The starting design is a 78-residue minibinder that lays its third strand alongside a strand of its target, a trypsin-like peptidase domain-containing protein from Paraburkholderia.

Target sequence: MRSFERPEWGDRSQMNYSDFEDNLVRVNQGSGILVPAMTDEFCYVFTAKHNLSANENTITDRNGVELGKVKSDLCFPHQDRDAAVIVLKGVAPKPLLLDCQSLGRKQEITLGGFPSTRSKFVGEDATRFFDGEIKRADEYEFSIFCEEFPTQDDIMGVSGGGVFVDFGSEWILAGIEYSVEREAEENNTQLKVCRVLVFEQIIRDNALPLAIALYTFRCPRRPRQQAVYIQ

Starting binder: MRRKRKYKYPIIFKNGSLVYEGALIVEEDDDEIEVRLVAPKGLVSLSDFEDMDLEEVMDFLENGIEGWDVEISEPEDL

Predicted starting complex, target first:
């Protein structure tokens, strides 16, 4: 379900949530994102570190089906940041591209996750989406503002949810939401997000198979030349 | 009012039995060429493409990634 009170965002947003909604999962009482790995043995779950339990972590799809219970030796928390990668066997998620570029201020985003207020629901009623934009961005993290800002009750359970960007024909994962930034002003409350780069560091530091990435850059334009007819 | 052209080069990345389908997606106008590369994470870094034009990027992908056989197909309009 998208933020329906935004008519200028168009019909594409209504159609496109199905492209990544099946990658949303619950991690214990929070949220997480299924991410393909370059192996046929397992996939990843990206989530907030604070969602992890010490011994075992339960992964549940949006239909209420338990996908697995994962022991701590397959759960890889970041040393310093509120991010973790879980190795989940027996699940083949839909393709989802990871952003490898430093997305910046004003980039439009969609946050998706499982609010605690919807813990008894399954299917499309279990998830919630919040449209917004990037406000402040650093190398490893950024903050977002959502136009229908989640209430405290809505935010409960959304931690570990995915922040997605629409690149035309496909959605990419830009990061994982993990916290509410302290309110300095009433209209300036923001959510904090770990960039995908943080999760890729976890993958590399633990010698895990590569994930799939999107690199964005610019090339110099070659000057146009007219054909020379005389030789 | 800028007229942009968008097209995609399908790419196959191979390393032994590993096969991944990626793409080089290009959006250009008279002033700029913006490139989006879909590839396995860790094969390249953004610094590898510094100061390269599009032909140099494609040559690097096909020939500059040790241990990988990279095949770029003809472009498709988007």
């Amino acid at each position: 379900m998208r933020s329906f009170e935004r008519p200028e965002w168009g019909d594409r947003s209504q159609m496109n949530y199905s492209d990544f909604e099946d990658n949303l999962v619950r991690v214990n009482q929070g949220s997480g994102i299924l991410v393909p790995a370059m192996t046929d043995e397992f996939c990843y779950v990206f989530t907030a570190k604070h969602n992890l339990s010490a011994n075992e972590n339960t992964i549940t799809d949006r239909n209420g089906v338990e996908l697995g219970k994962v022991k701590s030796d397959l759960c890889f928390p970041h040393q310093d940041r509120d991010a973790a990668v879980i190795v989940l066997k027996g699940v083949a998620p839909k393709p989802l591209l990871l952003d490898c570029q430093s997305l910046g201020r004003k980039q439009e985003i969609t946050l998706g996750g499982f609010p605690s207020t919807r813990s008894k629901f399954v299917g499309e009623d279990a998830t919630r989406f919040f449209d917004g934009e990037i406000k402040r961005a650093d190398e490893y993290e950024f903050s977002i503002f959502c136009e229908e800002f989640p209430t405290q009750d809505d935010i409960m359970g959304v931690s570990g949810g995915g922040v997605f960007v629409d690149f035309g024909s496909e959605w990419i994962l830009a990061g994982i939401e993990y916290s509410v930034e302290r309110e300095a002003e009433e209209n300036n409350t923001q959510l904090k997000v770990c960039r995908v780069l943080v999760f890729e560091q976890i993958i590399r530091d633990n010698a895990l198979p590569l994930a799939i990435a999107l690199y964005t850059f610019r090339c110099p334009r070659r000057p146009r030349q007219q054909a020379v007819y005389i030789q | 009012m800028r007229r942009k052209r968008k097209y995609k080069y399908p790419i196959i990345f191979k390393n032994g039995s590993l096969v991944y389908e990626g793409a080089l997606i290009v959006e250009e106008d008279d002033d700029e060429i913006e490139v989006r590369l879909v590839a396995p994470k860790g094969l390249v870094s953004l610094s590898d493409f510094e100061d390269m034009d599009l032909e140099e990027v494609m040559d690097f992908l096909e020939n500059g990634i040790e241990g990988w056989d990279v095949e770029i197909s003809e472009p498709e309009d988007l």

All structures and binding outcomes described here are computed, not measured. Binder Ile33, Val35, Leu37, Ala39 and Lys41 form a ladder of backbone hydrogen bonds with target Cys219, Phe217, Tyr215, Ala213 and Ala211, respectively. The binder's following loop covers target Tyr215 and Phe217, while acidic binder side chains pair with target Arg218, Arg221 and Arg222. Each variant is made from, and compared with, the best design so far, called the incumbent.

The first variant, carrying L18I, P40R and L54H, is a poorer predicted binder than the start. Binder Pro40 originally rests against target Met38, whereas both leucines only graze the target. The variant cannot be placed reliably on the target, so the proline's replacement is a suspect but no more.

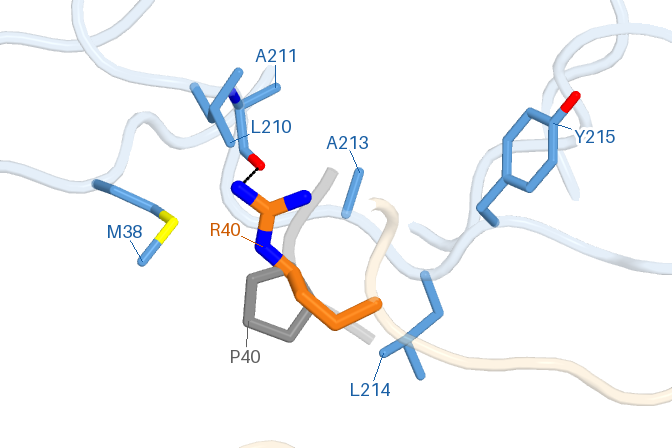
P40R near target Met38, Leu210 and Ala211, with the old side chain gray, the new one orange and target residues blue. Only one of the repeated predictions is pictured each time, with dashes for its possible hydrogen bonds; the text follows the consensus of the predictions, so the two can differ.

E34D with K41L gives a better predicted binder, which becomes the incumbent. In the pairing strand, binder Glu34 hardly reaches target Arg218, but the shorter Asp34 forms a salt bridge with it. Just past the strand, Leu41 gives up the lysine's salt bridge to target Glu200, keeps its packing and backbone bond, and adds nonpolar contact with target Val196. Either substitution could account for the gain.

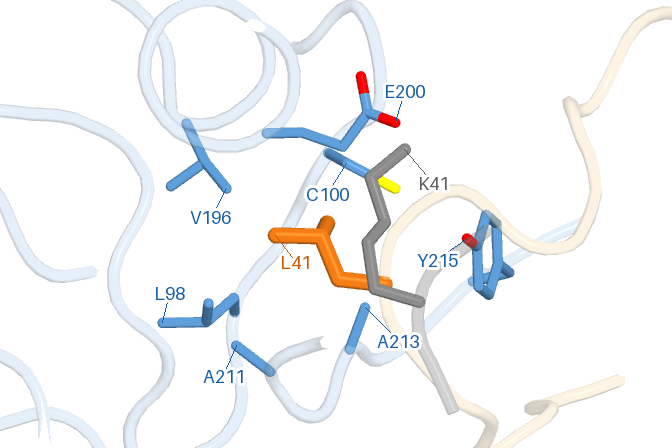
K41L among target Cys100, Val196, Glu200, Ala211 and Ala213.

Combining V35W and F49V produces a far poorer predicted binder. Binder Val35 in the strand and Phe49 in the loop both lie against target Phe217. Enlarging one while shrinking the other may spoil their joint fit, though there is no trustworthy model of the new complex to show it.

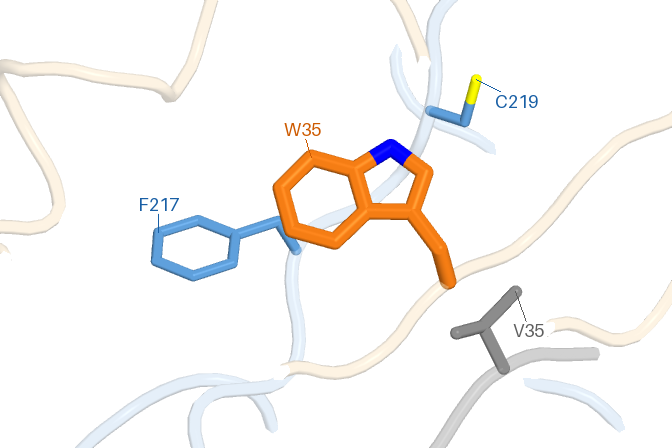
V35W beside target Phe217 and Cys219.

The variant with E21Q and A39R is also a much poorer predicted binder, with no dependable binding geometry. Binder Glu21 has no lasting target contact, while Ala39 belongs to the backbone ladder, opposite target Ala213. A long, charged side chain there is the likelier cause.

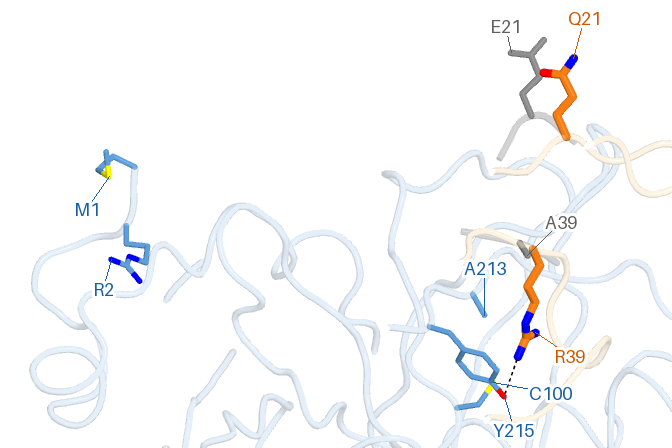
A39R and E21Q, with target Met1, Arg2, Cys100, Ala213 and Tyr215.

Together, I33K, A39Q and D51N make a far poorer predicted binder. Binder Ile33 normally nestles against target Cys219 and Arg221, and loop residue Asp51 has a backbone hydrogen bond to target Arg222. Polar side chains at two rungs of the ladder may disfavor pairing, but the variant's placement is too uncertain to tell.

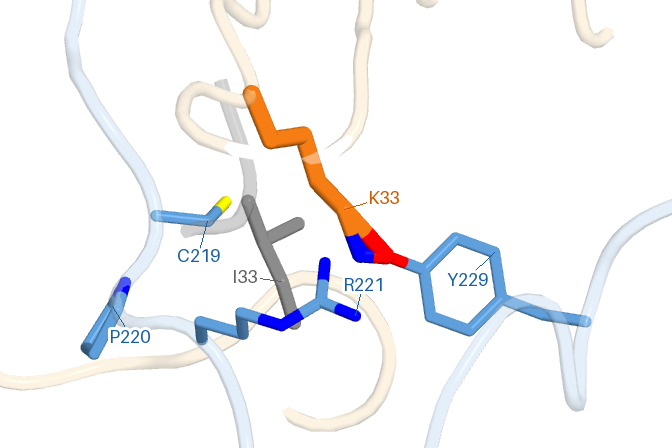
I33K near target Cys219, Pro220 and Arg221.

R36L paired with P40V likewise yields a much poorer predicted binder. Binder Arg36 only brushes the target strand, whereas Pro40 sits against target Met38 and Leu210. No convincing complex emerges, as with the earlier variant lacking this proline, which suggests that its rigid ring matters.

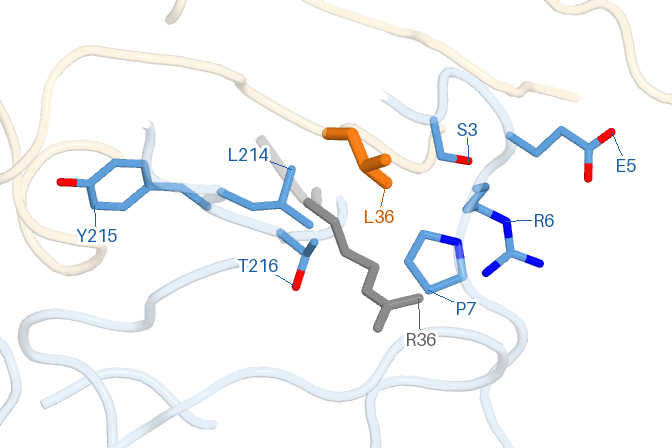
R36L near target Pro7, Leu214, Tyr215 and Thr216.

With D30E, V35F and D51E, the design is a poorer predicted binder. Binder Phe35 keeps the valine's contacts with target Phe217 and also reaches Cys219. The lengthened loop acids, however, lose their backbone hydrogen bonds to target Arg221 and Arg222, and binder Glu56 loses its salt bridge to the latter. These losses may outweigh the added packing.

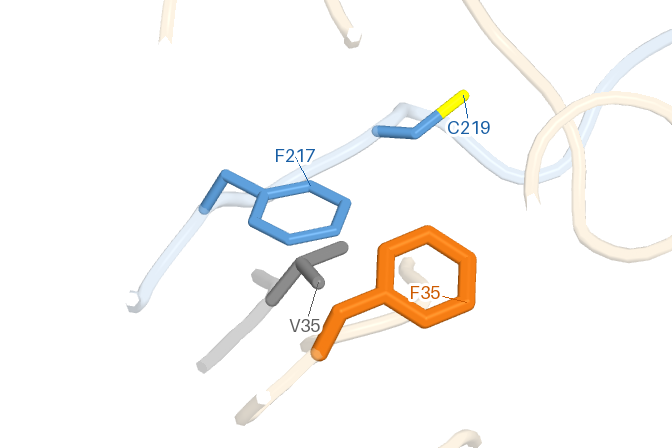
V35F beside target Phe217 and Cys219.

V19A with E32L leaves predicted binding about the same, and the incumbent stays. Binder position 19 loses only a glancing contact with target Met38. In the pairing strand, Leu32 still lies against target Arg218 without the glutamate's salt bridge, so that bridge seems dispensable, perhaps because binder Asp34 serves the same arginine.

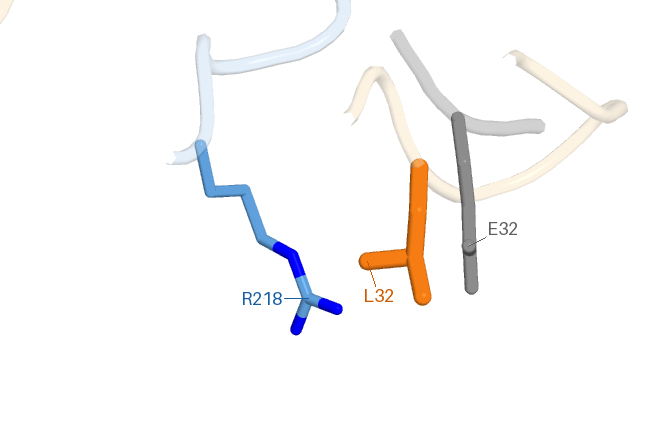
E32L beside target Arg218.

A39W alone makes a better predicted binder and is carried forward. Binder Trp39 preserves the backbone bond to target Ala213 and adds packing against Tyr215, which alanine does not provide. Covering this aromatic surface plausibly explains the gain, although contacts also shift elsewhere: binder Phe13 meets target Met38, for example, while binder Tyr20 leaves target Ile212.

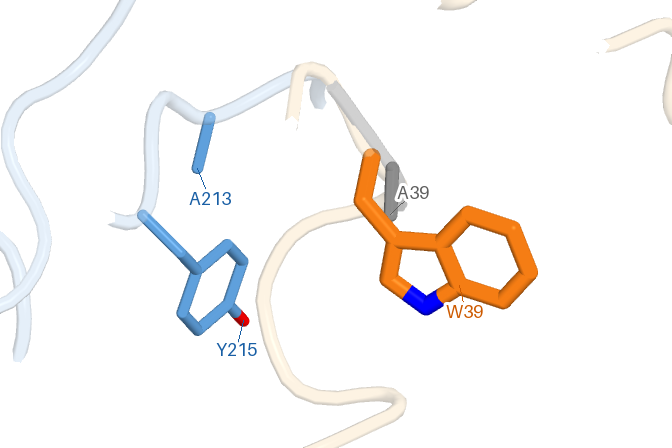
A39W beside target Ala213 and Tyr215.

The combination of V35Q, L37F and D53W is a far poorer predicted binder. In the incumbent, binder Val35 and Leu37 fit against target Phe217 and Tyr215, and loop residue Asp53 skims target Arg222. Added polarity or bulk could upset the strand's fit, but the variant has no reliable modelled position from which to judge.

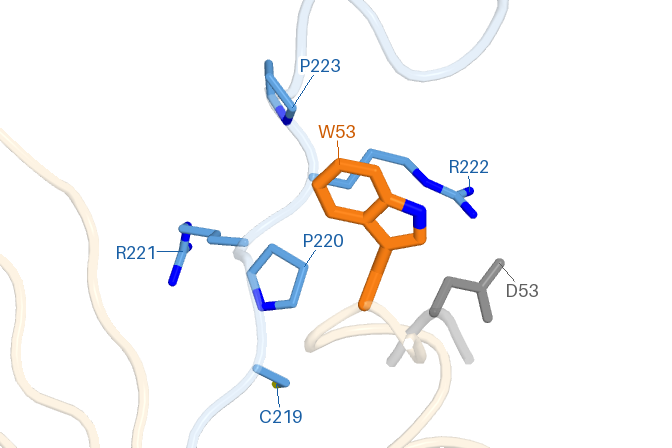
D53W near target Cys219, Pro220 and Arg222.

D34Q, L43N and F49T result in a poorer predicted binder. Neutral Gln34 cannot keep the salt bridge to target Arg218. In the binder's loop, polar Asn43 and Thr49 retain only faint contact with target Leu210 and Phe217, where their hydrophobic predecessors pack, and binder Val44 loses its hydrogen bond to target Tyr215. Each loss may contribute.

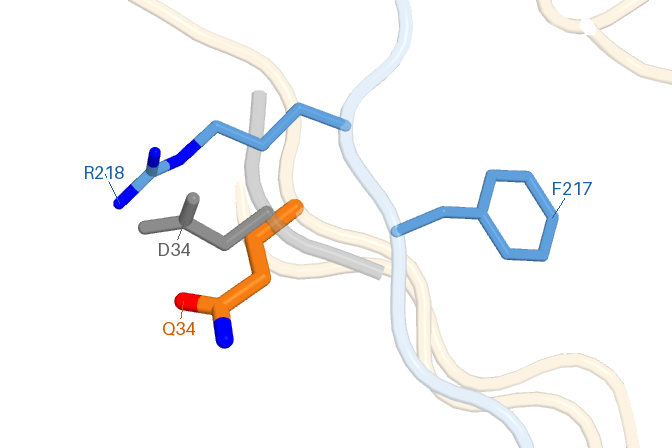
D34Q beside target Phe217 and Arg218.

A variant bearing D34E, W39A and L41A is a poorer predicted binder too. Binder Glu34 leans on target Thr216 instead of pairing with Arg218. Binder Ala39 no longer covers target Tyr215, and Ala41 drops the leucine's packing with target Val196, Glu200 and Ala213. Both alanines keep their backbone bonds, so the cost probably lies in side-chain contacts.

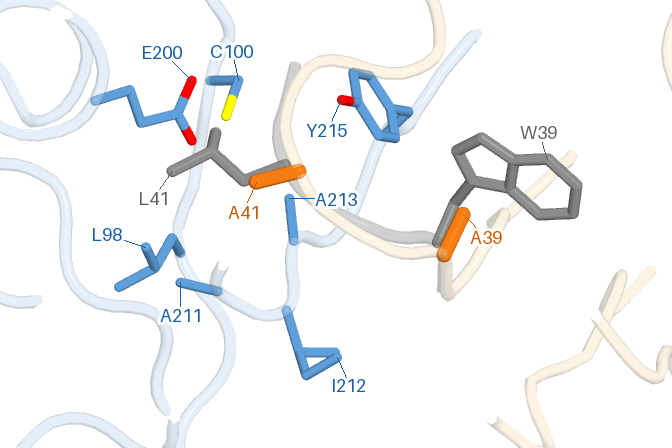
L41A and W39A, with target Glu200, Ala211, Ala213 and Tyr215.

Introducing E27D, L46E and M52L gives a better predicted binder and a new incumbent. In the binder's loop, position 46 trades packing against target Tyr215 and Phe217 for packing and a hydrogen bond with Gln101, whose amide suits a carboxylate. Binder Asp53 also gains a salt bridge to target Arg222. Binder positions 27 and 52 make little or no contact here, so Glu46 is the likeliest contributor, though it is not tested alone.

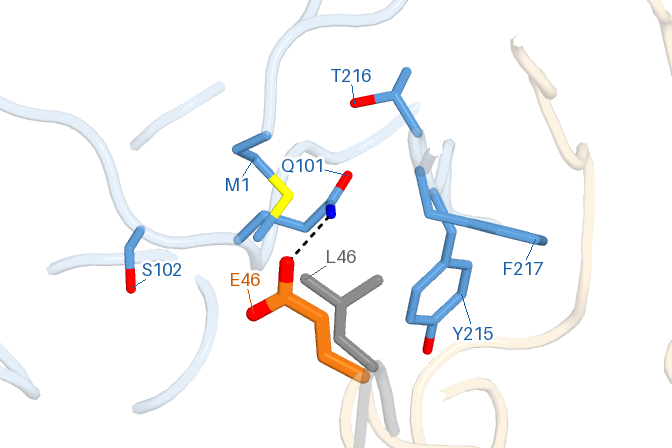
L46E among target Gln101, Ser102, Tyr215 and Phe217.

W39I with L41A is a better predicted binder again, and both substitutions are kept. Binder Ile39 still covers target Tyr215, and its branched shape generally suits a strand. Ala41 packs less widely than leucine but holds the backbone bond to target Ala211 and touches Glu200. Elsewhere, binder Tyr20 regains target Ile212, and binder Trp68 replaces Leu43 against target Leu210. Since L41A appears in both a poorer and a better variant, its effect cannot be read apart from its companions.

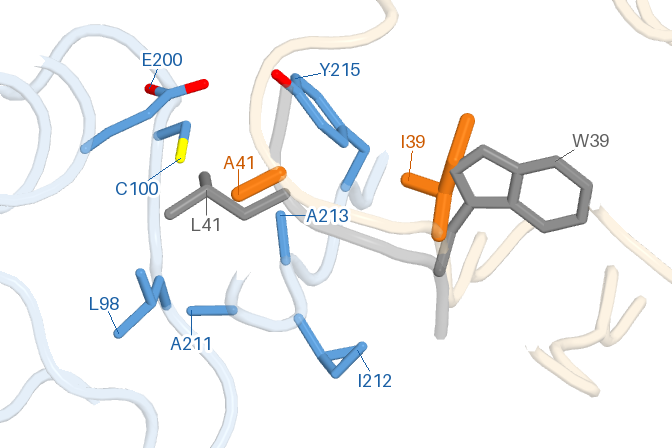
L41A and W39I, with target Glu200, Ala211, Ala213 and Tyr215.

V19P gives a comparable predicted binder and is not adopted. Binder Val19, in the second strand, has only a marginal contact with target Met38, which proline loses. As with alanine here, the interface seems indifferent.

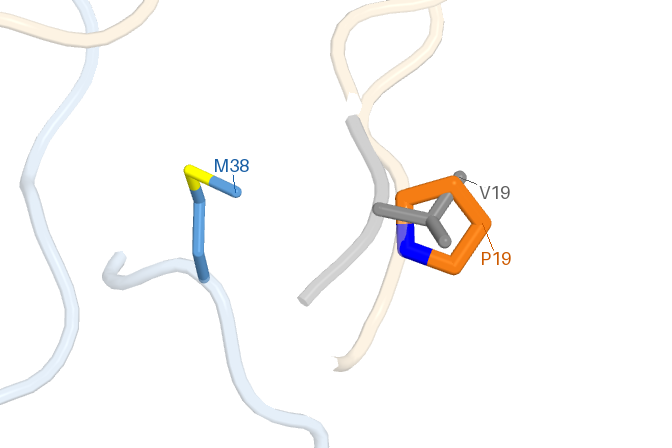
V19P near target Met38.

Joining L37W to E46I makes a far poorer predicted binder, for which no credible complex is obtained. Binder Glu46 by now hydrogen-bonds to both target Gln101 and Ser102, which an isoleucine side chain cannot do. Tryptophan may also crowd the rung where binder Leu37 pairs with target Tyr215.

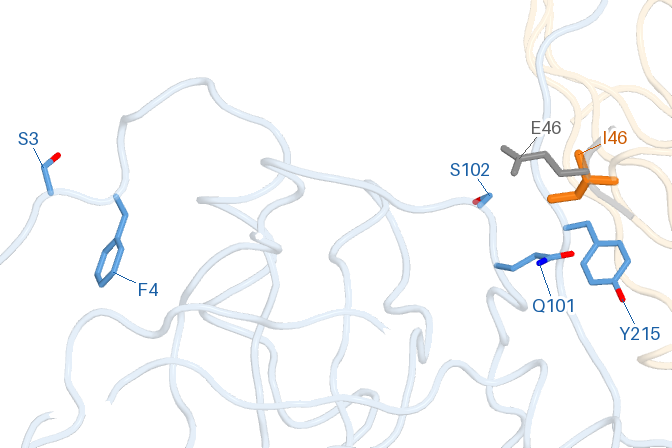
E46I near target Gln101, Ser102 and Tyr215.

A41Y by itself is a much poorer predicted binder. Binder Tyr41 keeps the backbone bond and packs more widely than alanine, reaching target Leu98, Cys100 and Val196 among others. At the far end of the interface, binder Glu28 loses its salt bridge to target Arg221. The contacts do not readily explain so large a fall, though the ring may strain the strand pairing.

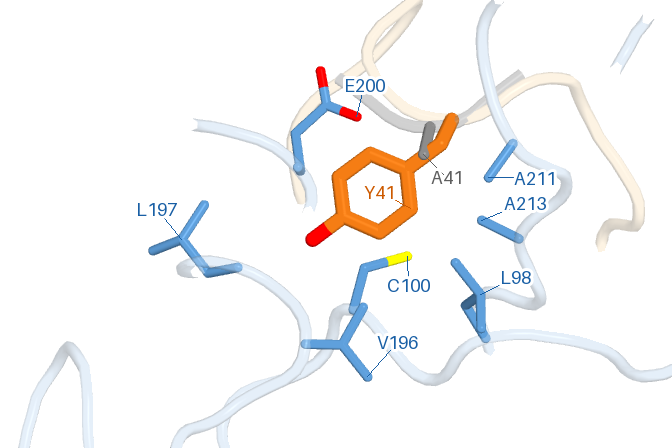
A41Y among target Leu98, Cys100, Val196 and Glu200.

D34E with E46L, restoring two starting residues, produces a far poorer predicted binder. Binder Glu34 settles on target Thr216, abandoning the aspartate's salt bridge to Arg218 and its packing with Pro7 and Trp9. Binder Asp27 and Arg36 also leave that tryptophan. Leu46 recovers contact with target Tyr215 and Phe217 but forfeits the hydrogen bonds to Gln101 and Ser102. The regained packing apparently cannot make up for these losses.

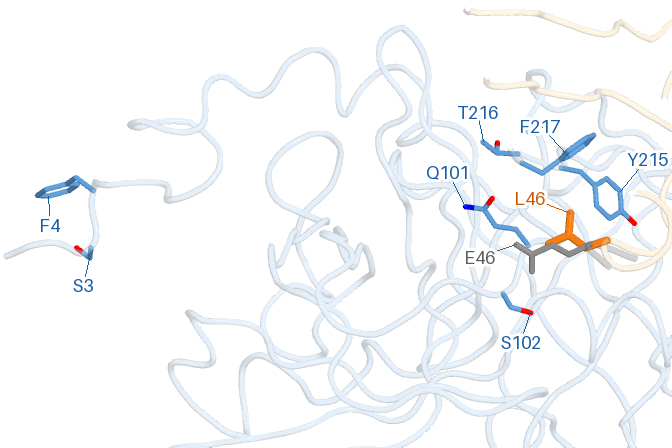
E46L among target Gln101, Ser102, Tyr215 and Phe217.

The best design overall is thus the incumbent established by W39I and L41A. It differs from the start by E27D, E34D, A39I, K41A, L46E and M52L, and is a far better predicted binder with a confidently modelled interface.

Final binder: MRRKRKYKYPIIFKNGSLVYEGALIVDEDDDEIDVRLVIPAGLVSESDFEDLDLEEVMDFLENGIEGWDVEISEPEDL

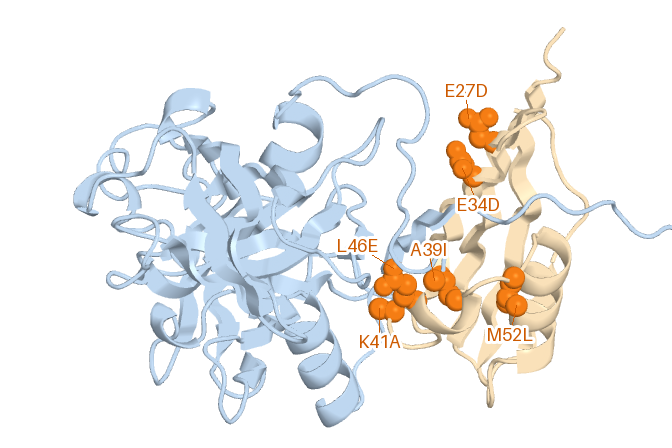
The final complex, with the target pale blue, the binder pale orange and side chains that differ from the start as orange spheres.

Against this target, the predictions favor a binder strand whose positions 33, 35, 37, 39 and 41 pair with the target backbone from Cys219 to Ala211. Medium-sized aliphatic residues suit the first three, while position 39 benefits from a hydrophobic side chain, isoleucine or tryptophan, that reaches target Tyr215. Binder position 41 accepts alanine or leucine. Around the ladder, the favored designs have Asp34 for target Arg218, Glu46 for target Gln101 and Ser102, and acidic residues facing target Arg221 and Arg222. They also retain Pro40 against target Met38 and Phe49 against target Phe217.

The clearest thing to avoid is tyrosine at binder position 41, despite its extra contacts. On the weaker evidence of combined substitutions, the predictions also disfavor polar or charged residues at binder positions 33, 35 and 39, aromatic rings at 35 and 37, longer side chains at 34, and replacement of Pro40, Glu46 or Phe49.